# Antibody contacts on a Thermodesulfatator Se/S carrier-like protein

A histidine, the only one in the target sequence, sat on a helix beside a patch of hydrophobic side chains. Together they formed the site for an antibody Fv on the putative Se/S carrier protein-like domain-containing protein from Thermodesulfatator. All structures and outcomes here were computed rather than measured, and real binding may differ.

Target sequence, possibly a single domain: MKVILLFPSIHYVLKAEKILKKEGVNLDLVPVPKEISSDCGMALEIKKDDLPLALKTLASKNLKPSSCQEKTPQGYQEVIL

Starting antibody: VH: EVQLVESGGVLVKPGGSLKLSCAASGFDLNDYFISWVRQTPEKRLEWVATIFARVNVTYYTDDVKGRFTVSRDNARNNLFLQMSHLRSEDTGIYYCSRATDELALDFWGRGTTLTVSS VL: DIQMTQSPTSLSVSVGETVTITCRISENTENFVAWYQQKEGKSPQLLVYAADNLEDGVPSRFSGSGSGTQYSLKINSLQSEDFGNYYCQHYLNFPATFGGGTKVEIK

Modelled complex:
Amino acid sequence: MKVILLFPSIHYVLKAEKILKKEGVNLDLVPVPKEISSDCGMALEIKKDDLPLALKTLASKNLKPSSCQEKTPQGYQEVIL
Amino acid sequence: EVQLVESGGVLVKPGGSLKLSCAASGFDLNDYFISWVRQTPEKRLEWVATIFARVNVTYYTDDVKGRFTVSRDNARNNLFLQMSHLRSEDTGIYYCSRATDELALDFWGRGTTLTVSS
Amino acid sequence: DIQMTQSPTSLSVSVGETVTITCRISENTENFVAWYQQKEGKSPQLLVYAADNLEDGVPSRFSGSGSGTQYSLKINSLQSEDFGNYYCQHYLNFPATFGGGTKVEIK
């Protein structure tokens, strides 16, 4: 199961990527799915099981995703933590 | 050594089509954001498009959306700017440039000149 | 789109003078502002990124400053090789727009 982390700008996506890679979180840079936004953008994809560590690690650097989305058979749904 | 070389600029009539090339050496295009920037005859710089090929994400300025497409040669370290429905205001020198980790443009090619005129 | 107003449009100055070019921006760009130099017949070259970081190889007589909606490029003790056009750019988000340019001519 994978989740998509969205951020306010591309700069925050890239910063979050560096931070999470240093912590050893497996991640991918992905385009924002069209179901979430019609505009072209980037987001981070991680395993759902890594979400608590990812959020804690980002928070220690004063970063917070603007949204966290999980892919389901019905589309993307926001994950509330 | 980092190099970017643009080519393909010529005179084209309004409504025409053209493909510009950007050949990169000394680095892998897939690892960087690459931008197309054009310079008008009045010397203004206008951002046209940016691609991050590894993620297949491309951004375009509004006035070129639907007319311009950035693509990549899978076999080579090349990018292309496919242009259609060209207008006189598309006239200029077209640069490809590489973004830093901060997304500023740290390397620029020499440019290739496109003229759109009757 | 974020609007960028660069001033002055042109300068005529002597070698050894100090020059300041200003870029006013319609929104807070969080210091994601770059400055470029373009010499006659050449492509632009990056001078400053992230408002105040000097690109490697750029002489220390160049400096960037500013925050929020106003940023400046300063050239201390201008040299003969510094004439040309100078451009600011924001890159907070796309579209990553440029200022209108400043032509610096040696008097």

Numbering runs sequentially along each chain. Antibody residues are marked heavy or light, and unmarked residues belong to the target.

## The target helix

Design 1 made two changes to the starting antibody, heavy L103Y and light E30F. Heavy L103 had rested against I10, H11 and L14, while light E30 hydrogen-bonded to Y12. Predicted binding was much weaker, and the start remained the current lead. No reliable pose emerged, so crowding by the tyrosine and loss of the hydrogen bond were only possible explanations.

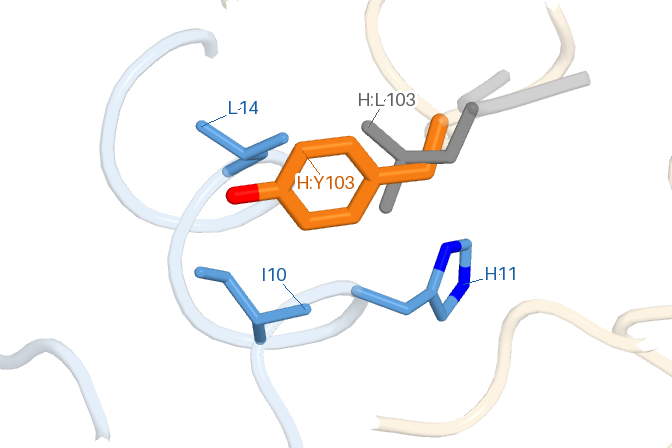
Heavy L103Y beside I10, H11 and L14, with the old side chain gray, the new one orange and target residues blue. These views use one predicted model apiece and draw its polar contacts as dashes; the discussion ignores those that don't recur across predictions.

Design 2 combined heavy A53K and heavy D101E. The alanine had made no consistent contact, and the aspartate only grazed L14 and K18. The pair strengthened predicted binding and became the current lead. Heavy K53 formed a salt bridge with E17 and lay against L29, while heavy E101 bridged to K18. The longer side chains probably brought complementary charges within reach. Elsewhere, heavy Y59 left I10 and hydrogen-bonded to the G41 backbone.

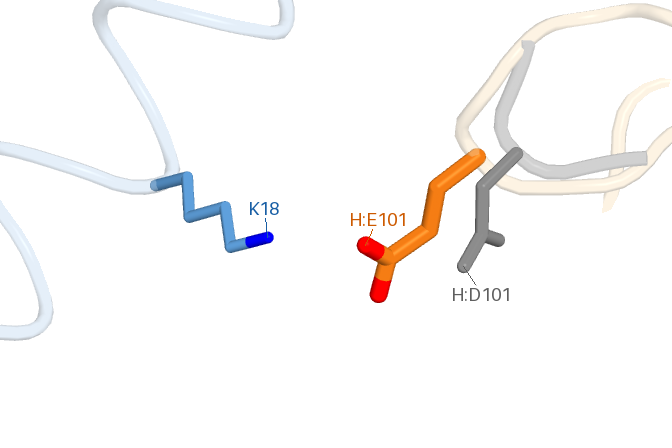
Heavy D101E, shown with K18.

## The hydrophobic patch around I10, L14 and M42

In design 3, heavy F33Y accompanied heavy Y59M. Heavy F33 had spanned I10, L14 and M42, and heavy Y59 had held the bond to G41. Binding was predicted to be far weaker, and both changes were dropped. The antibody shifted, leaving heavy Y33 brushing L14 and L29 and heavy M59 against P31 and G41, with both salt bridges gone. An added hydroxyl may have been hard to bury in this nonpolar patch.

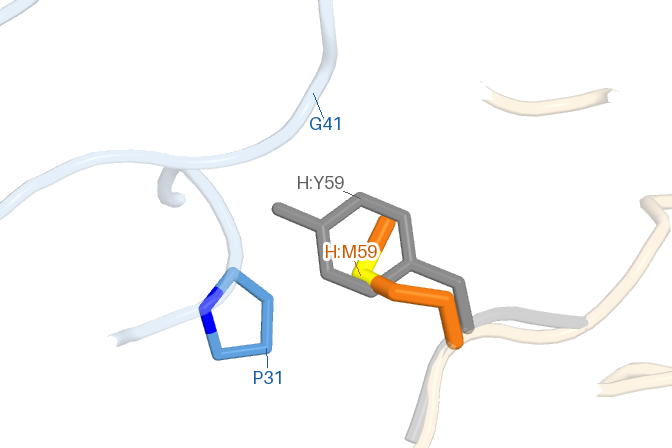
Heavy Y59M near P31 and G41, with the old binder laid onto the new pose.

Design 4 replaced the same two rings, on the patch and at G41, through heavy F33L and heavy Y59K. Predicted binding fell far below that of the current lead. The leucine scarcely reached I10, and the lysine only skimmed C40. Leucine probably covered too little of the patch, though the lost tyrosine could also have mattered.

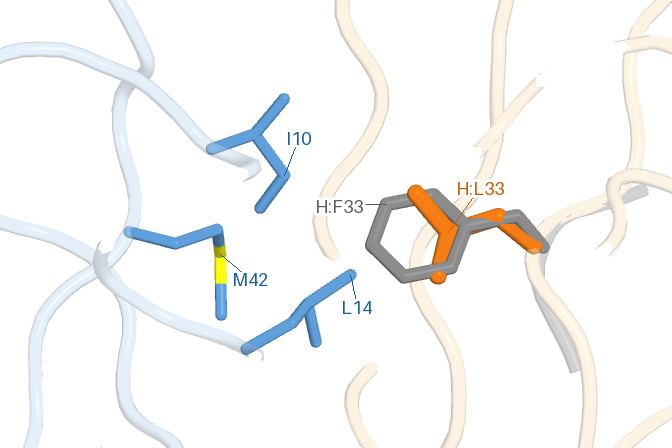
Heavy F33L, shown with I10, L14 and M42.

Design 5 introduced heavy L103R and light Y91P. The leucine had covered I10, H11 and L14, while light Y91 lay against H11 and hydrogen-bonded to it through its backbone. The result was much weaker predicted binding, so neither was kept. Neither new residue held a contact, the pose moved, and heavy F33 lost I10 and L14. Arginine likely suited the nonpolar surface poorly, and proline may have distorted the light-chain loop.

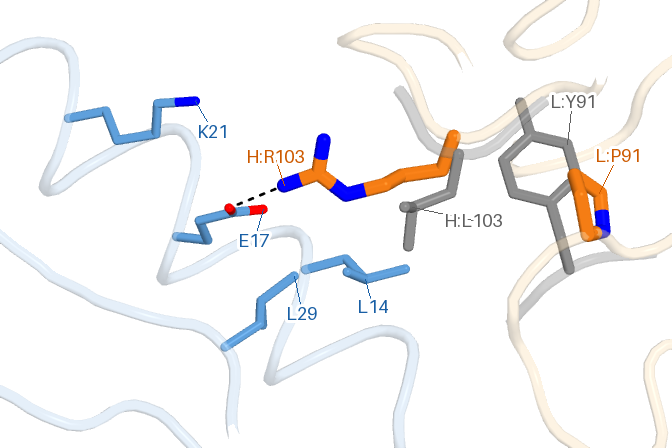
Heavy L103R and light Y91P with L14, E17, K21 and L29, the old binder overlaid on the new pose.

Heavy Y59L and heavy L103N made up design 6, altering the partner of G41 and the leucine on the helix. Modelled binding weakened sharply, and the current lead stood. The antibody could not be placed with confidence, but a polar amide was plausibly a poor substitute for leucine between I10 and L14.

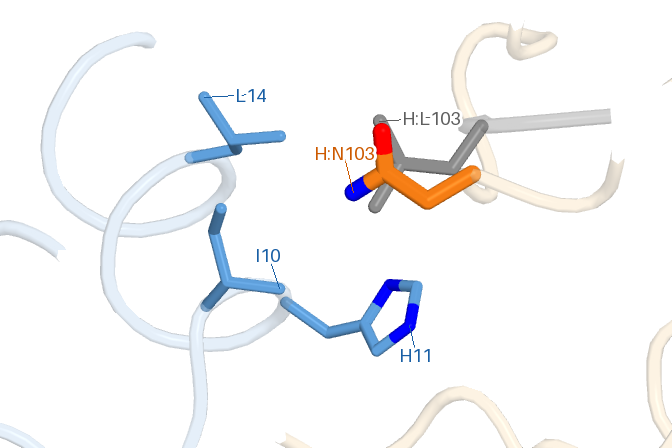
Heavy L103N beside I10, H11 and L14.

## CDR-H2 and the target strands

Design 7 paired heavy F52K with light Y91W, replacing rings that had touched M42 and H11, respectively. Its predicted binding was far weaker, and it was set aside. Without a dependable pose, contacts could not explain the loss. A charge beside M42 or excess bulk beside H11 might have been responsible.

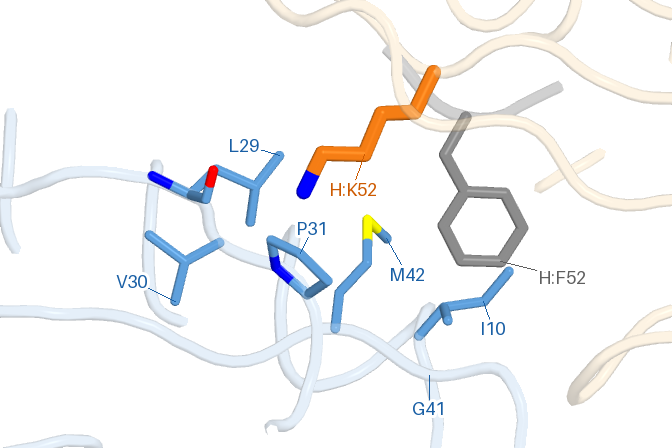
Heavy F52K with I10, L29, V30, P31, G41 and M42.

Design 8 tried heavy F52A and heavy R54K, where the phenylalanine had met M42 and the arginine L29. Predicted binding was stronger, making this the current lead. Both new residues kept those partners, and heavy V57 gained contact with M42, although heavy Y59 lost its bond to G41. Smaller side chains may have let the loop settle against the strands, but neither change was tested alone.

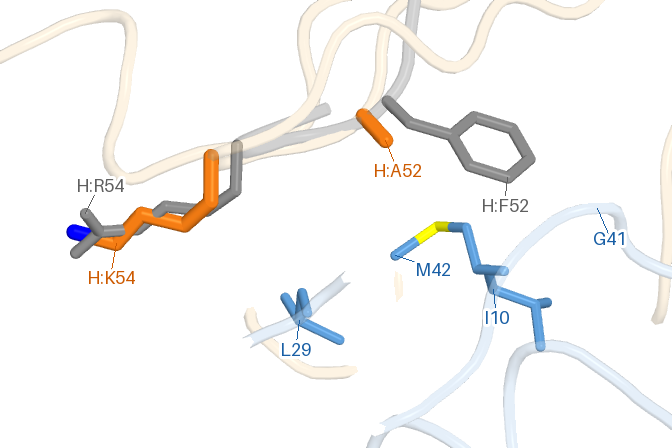
Heavy F52A and heavy R54K with I10, L29, G41 and M42.

Design 9 carried heavy A52F and heavy K53A. Heavy A52 had touched M42, while heavy K53 had engaged E17 and L29. Predicted binding became much weaker, and design 8 stayed in place. The restored ring still met M42, but heavy A53 made no lasting contact and heavy K54 lost L29. Since phenylalanine had served in earlier leads, the missing lysine seemed the likelier cause.

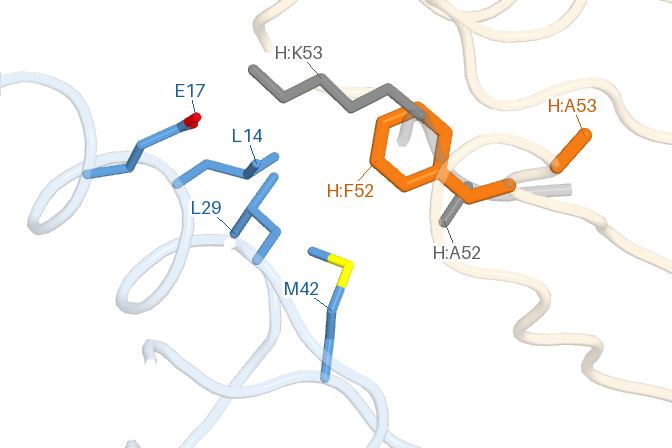
Heavy A52F and heavy K53A with L14, E17, L29 and M42.

In design 10, heavy K53V and heavy K54R replaced the two lysines on L29, the first of which also paired with E17. The model predicted far weaker binding, and neither change went forward. The valine had no stable partner. Heavy R54 took over the salt bridge to E17 but came close to the like charge of K21, suggesting that the placement of the positive charge mattered.

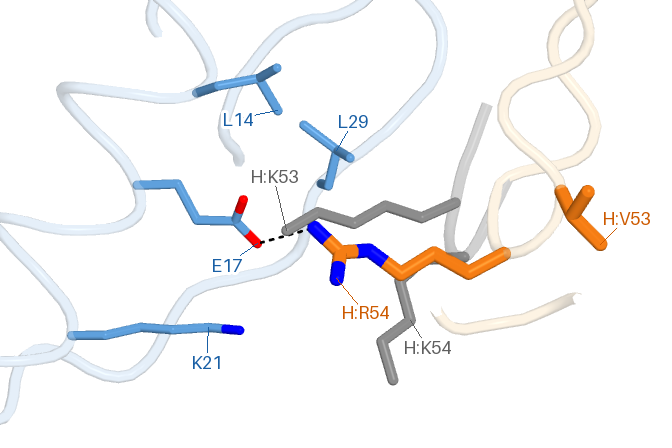
Heavy K54R and heavy K53V with L14, E17, K21 and L29.

## The loops around H11

Design 11 consisted of heavy E102D and light L92N. The glutamate had only brushed H11, whereas the leucine's backbone hydrogen-bonded to it. Predicted binding was essentially unchanged, and the current lead was retained. Heavy D102 still grazed H11, and light N92 made only slight contact with S9 and H11. Apparently neither original side chain contributed much.

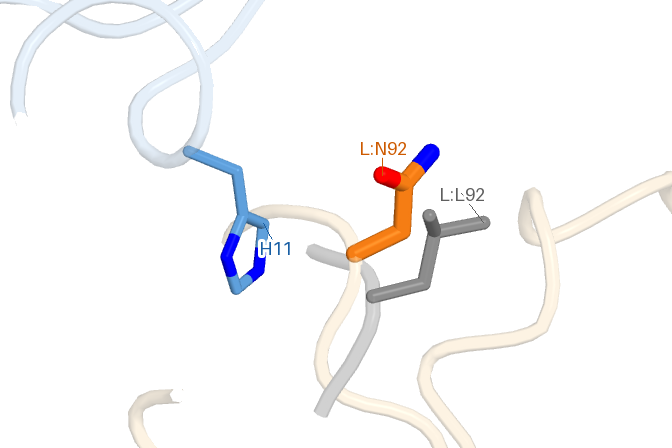
Light L92N beside H11.

Design 12 joined heavy L103G, at the contact with I10, H11 and L14, to light L92I, at the backbone bond to H11. Predicted binding came out weaker, and the pair was discarded. Isoleucine preserved the bond and light F94 picked up I10, but glycine held no contact. The missing hydrophobic side chain at heavy 103 probably explained the loss.

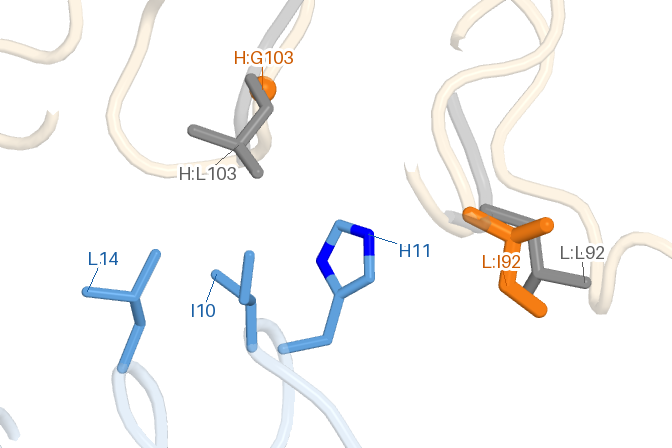
Heavy L103G and light L92I with I10, H11 and L14.

Design 13 combined light L92I with heavy K53G, changing a backbone partner of H11 and the lysine on E17 and L29. Computed binding was much weaker than for the current lead. In a shifted pose, the glycine had no regular contact, light I92 moved onto S9, and heavy A52 and heavy K54 lost M42 and L29. Because light I92 had kept its bond in design 12, removal of the lysine was the more likely trigger.

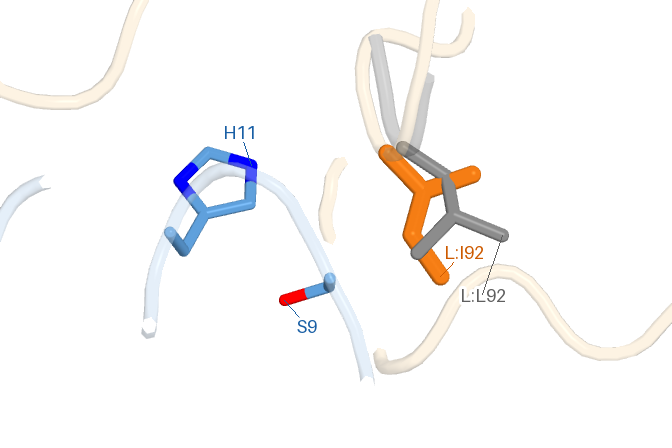
Light L92I near S9 and H11, with the old binder superimposed on the new pose.

Design 14 brought together heavy V55I, heavy L103I and light Y91A. The valine had lain along L29, V30 and P31, the leucine on I10, H11 and L14, and the tyrosine on H11. Weaker binding was predicted, so none was adopted. Heavy I55 added M42, but heavy I103 kept only I10 and L14, and light A91 lost its hold on the target. Reduced contact with H11 probably outweighed any gain on the strands.

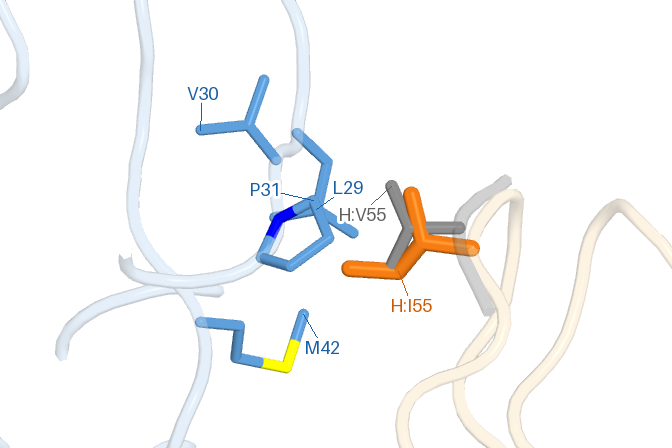
Heavy V55I with L29, V30, P31 and M42.

Design 15 made the changes light F32Y, light L92S and light N93K. The phenylalanine had leaned on H11, the leucine's backbone had bonded to it, and the asparagine had lacked a consistent partner. Predicted binding grew stronger, and this became the current lead. Light Y32 stayed on H11, light S92 just brushed I10 and H11, and light K93 found no steady contact. These contacts did not explain the gain.

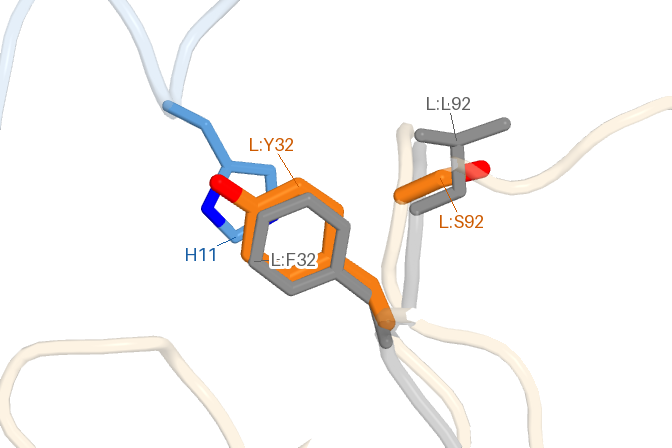
Light F32Y and light L92S beside H11.

## The whole interface

Design 15 was the best overall, with a confidently modelled interface and much stronger predicted binding than the start. It carried F52A, A53K, R54K and D101E in the heavy chain and F32Y, L92S and N93K in the light chain.

Final antibody: VH: EVQLVESGGVLVKPGGSLKLSCAASGFDLNDYFISWVRQTPEKRLEWVATIAKKVNVTYYTDDVKGRFTVSRDNARNNLFLQMSHLRSEDTGIYYCSRATEELALDFWGRGTTLTVSS VL: DIQMTQSPTSLSVSVGETVTITCRISENTENYVAWYQQKEGKSPQLLVYAADNLEDGVPSRFSGSGSGTQYSLKINSLQSEDFGNYYCQHYSKFPATFGGGTKVEIK

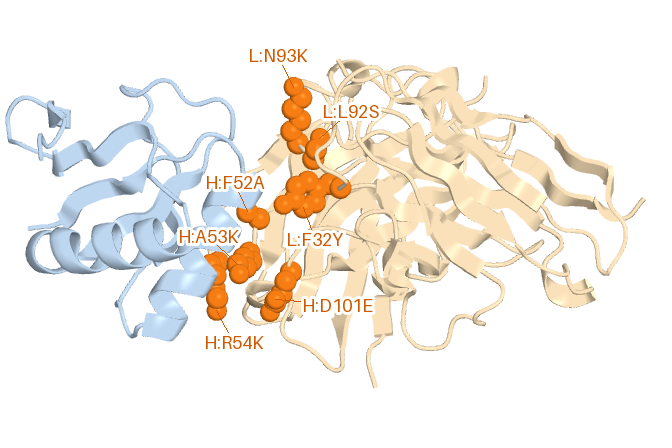
The final complex, with the target pale blue, the binder pale orange and side chains that differ from the start as orange spheres.

The predictions favored a hydrophobic center, with phenylalanine at heavy 33 over I10, L14 and M42, leucine at heavy 103 against the helix, and aromatic rings at light 32 and light 91 around H11. Beside it they favored complementary charges, with lysine at heavy 53 for E17 and glutamate at heavy 101 for K18. Along the strands, the preferred design used compact nonpolar residues at heavy 52, 55 and 57 and lysine at heavy 54, while heavy Y59 bonded to the C40 backbone. Light 92 tolerated small polar residues.

Because changes always came in groups, these preferences remained inferences. With that caveat, the predictions argued against removing heavy K53, replacing the rings at heavy 33, heavy 59 or light 91, placing a charge at heavy 52, or making heavy 103 bulkier, polar or very small.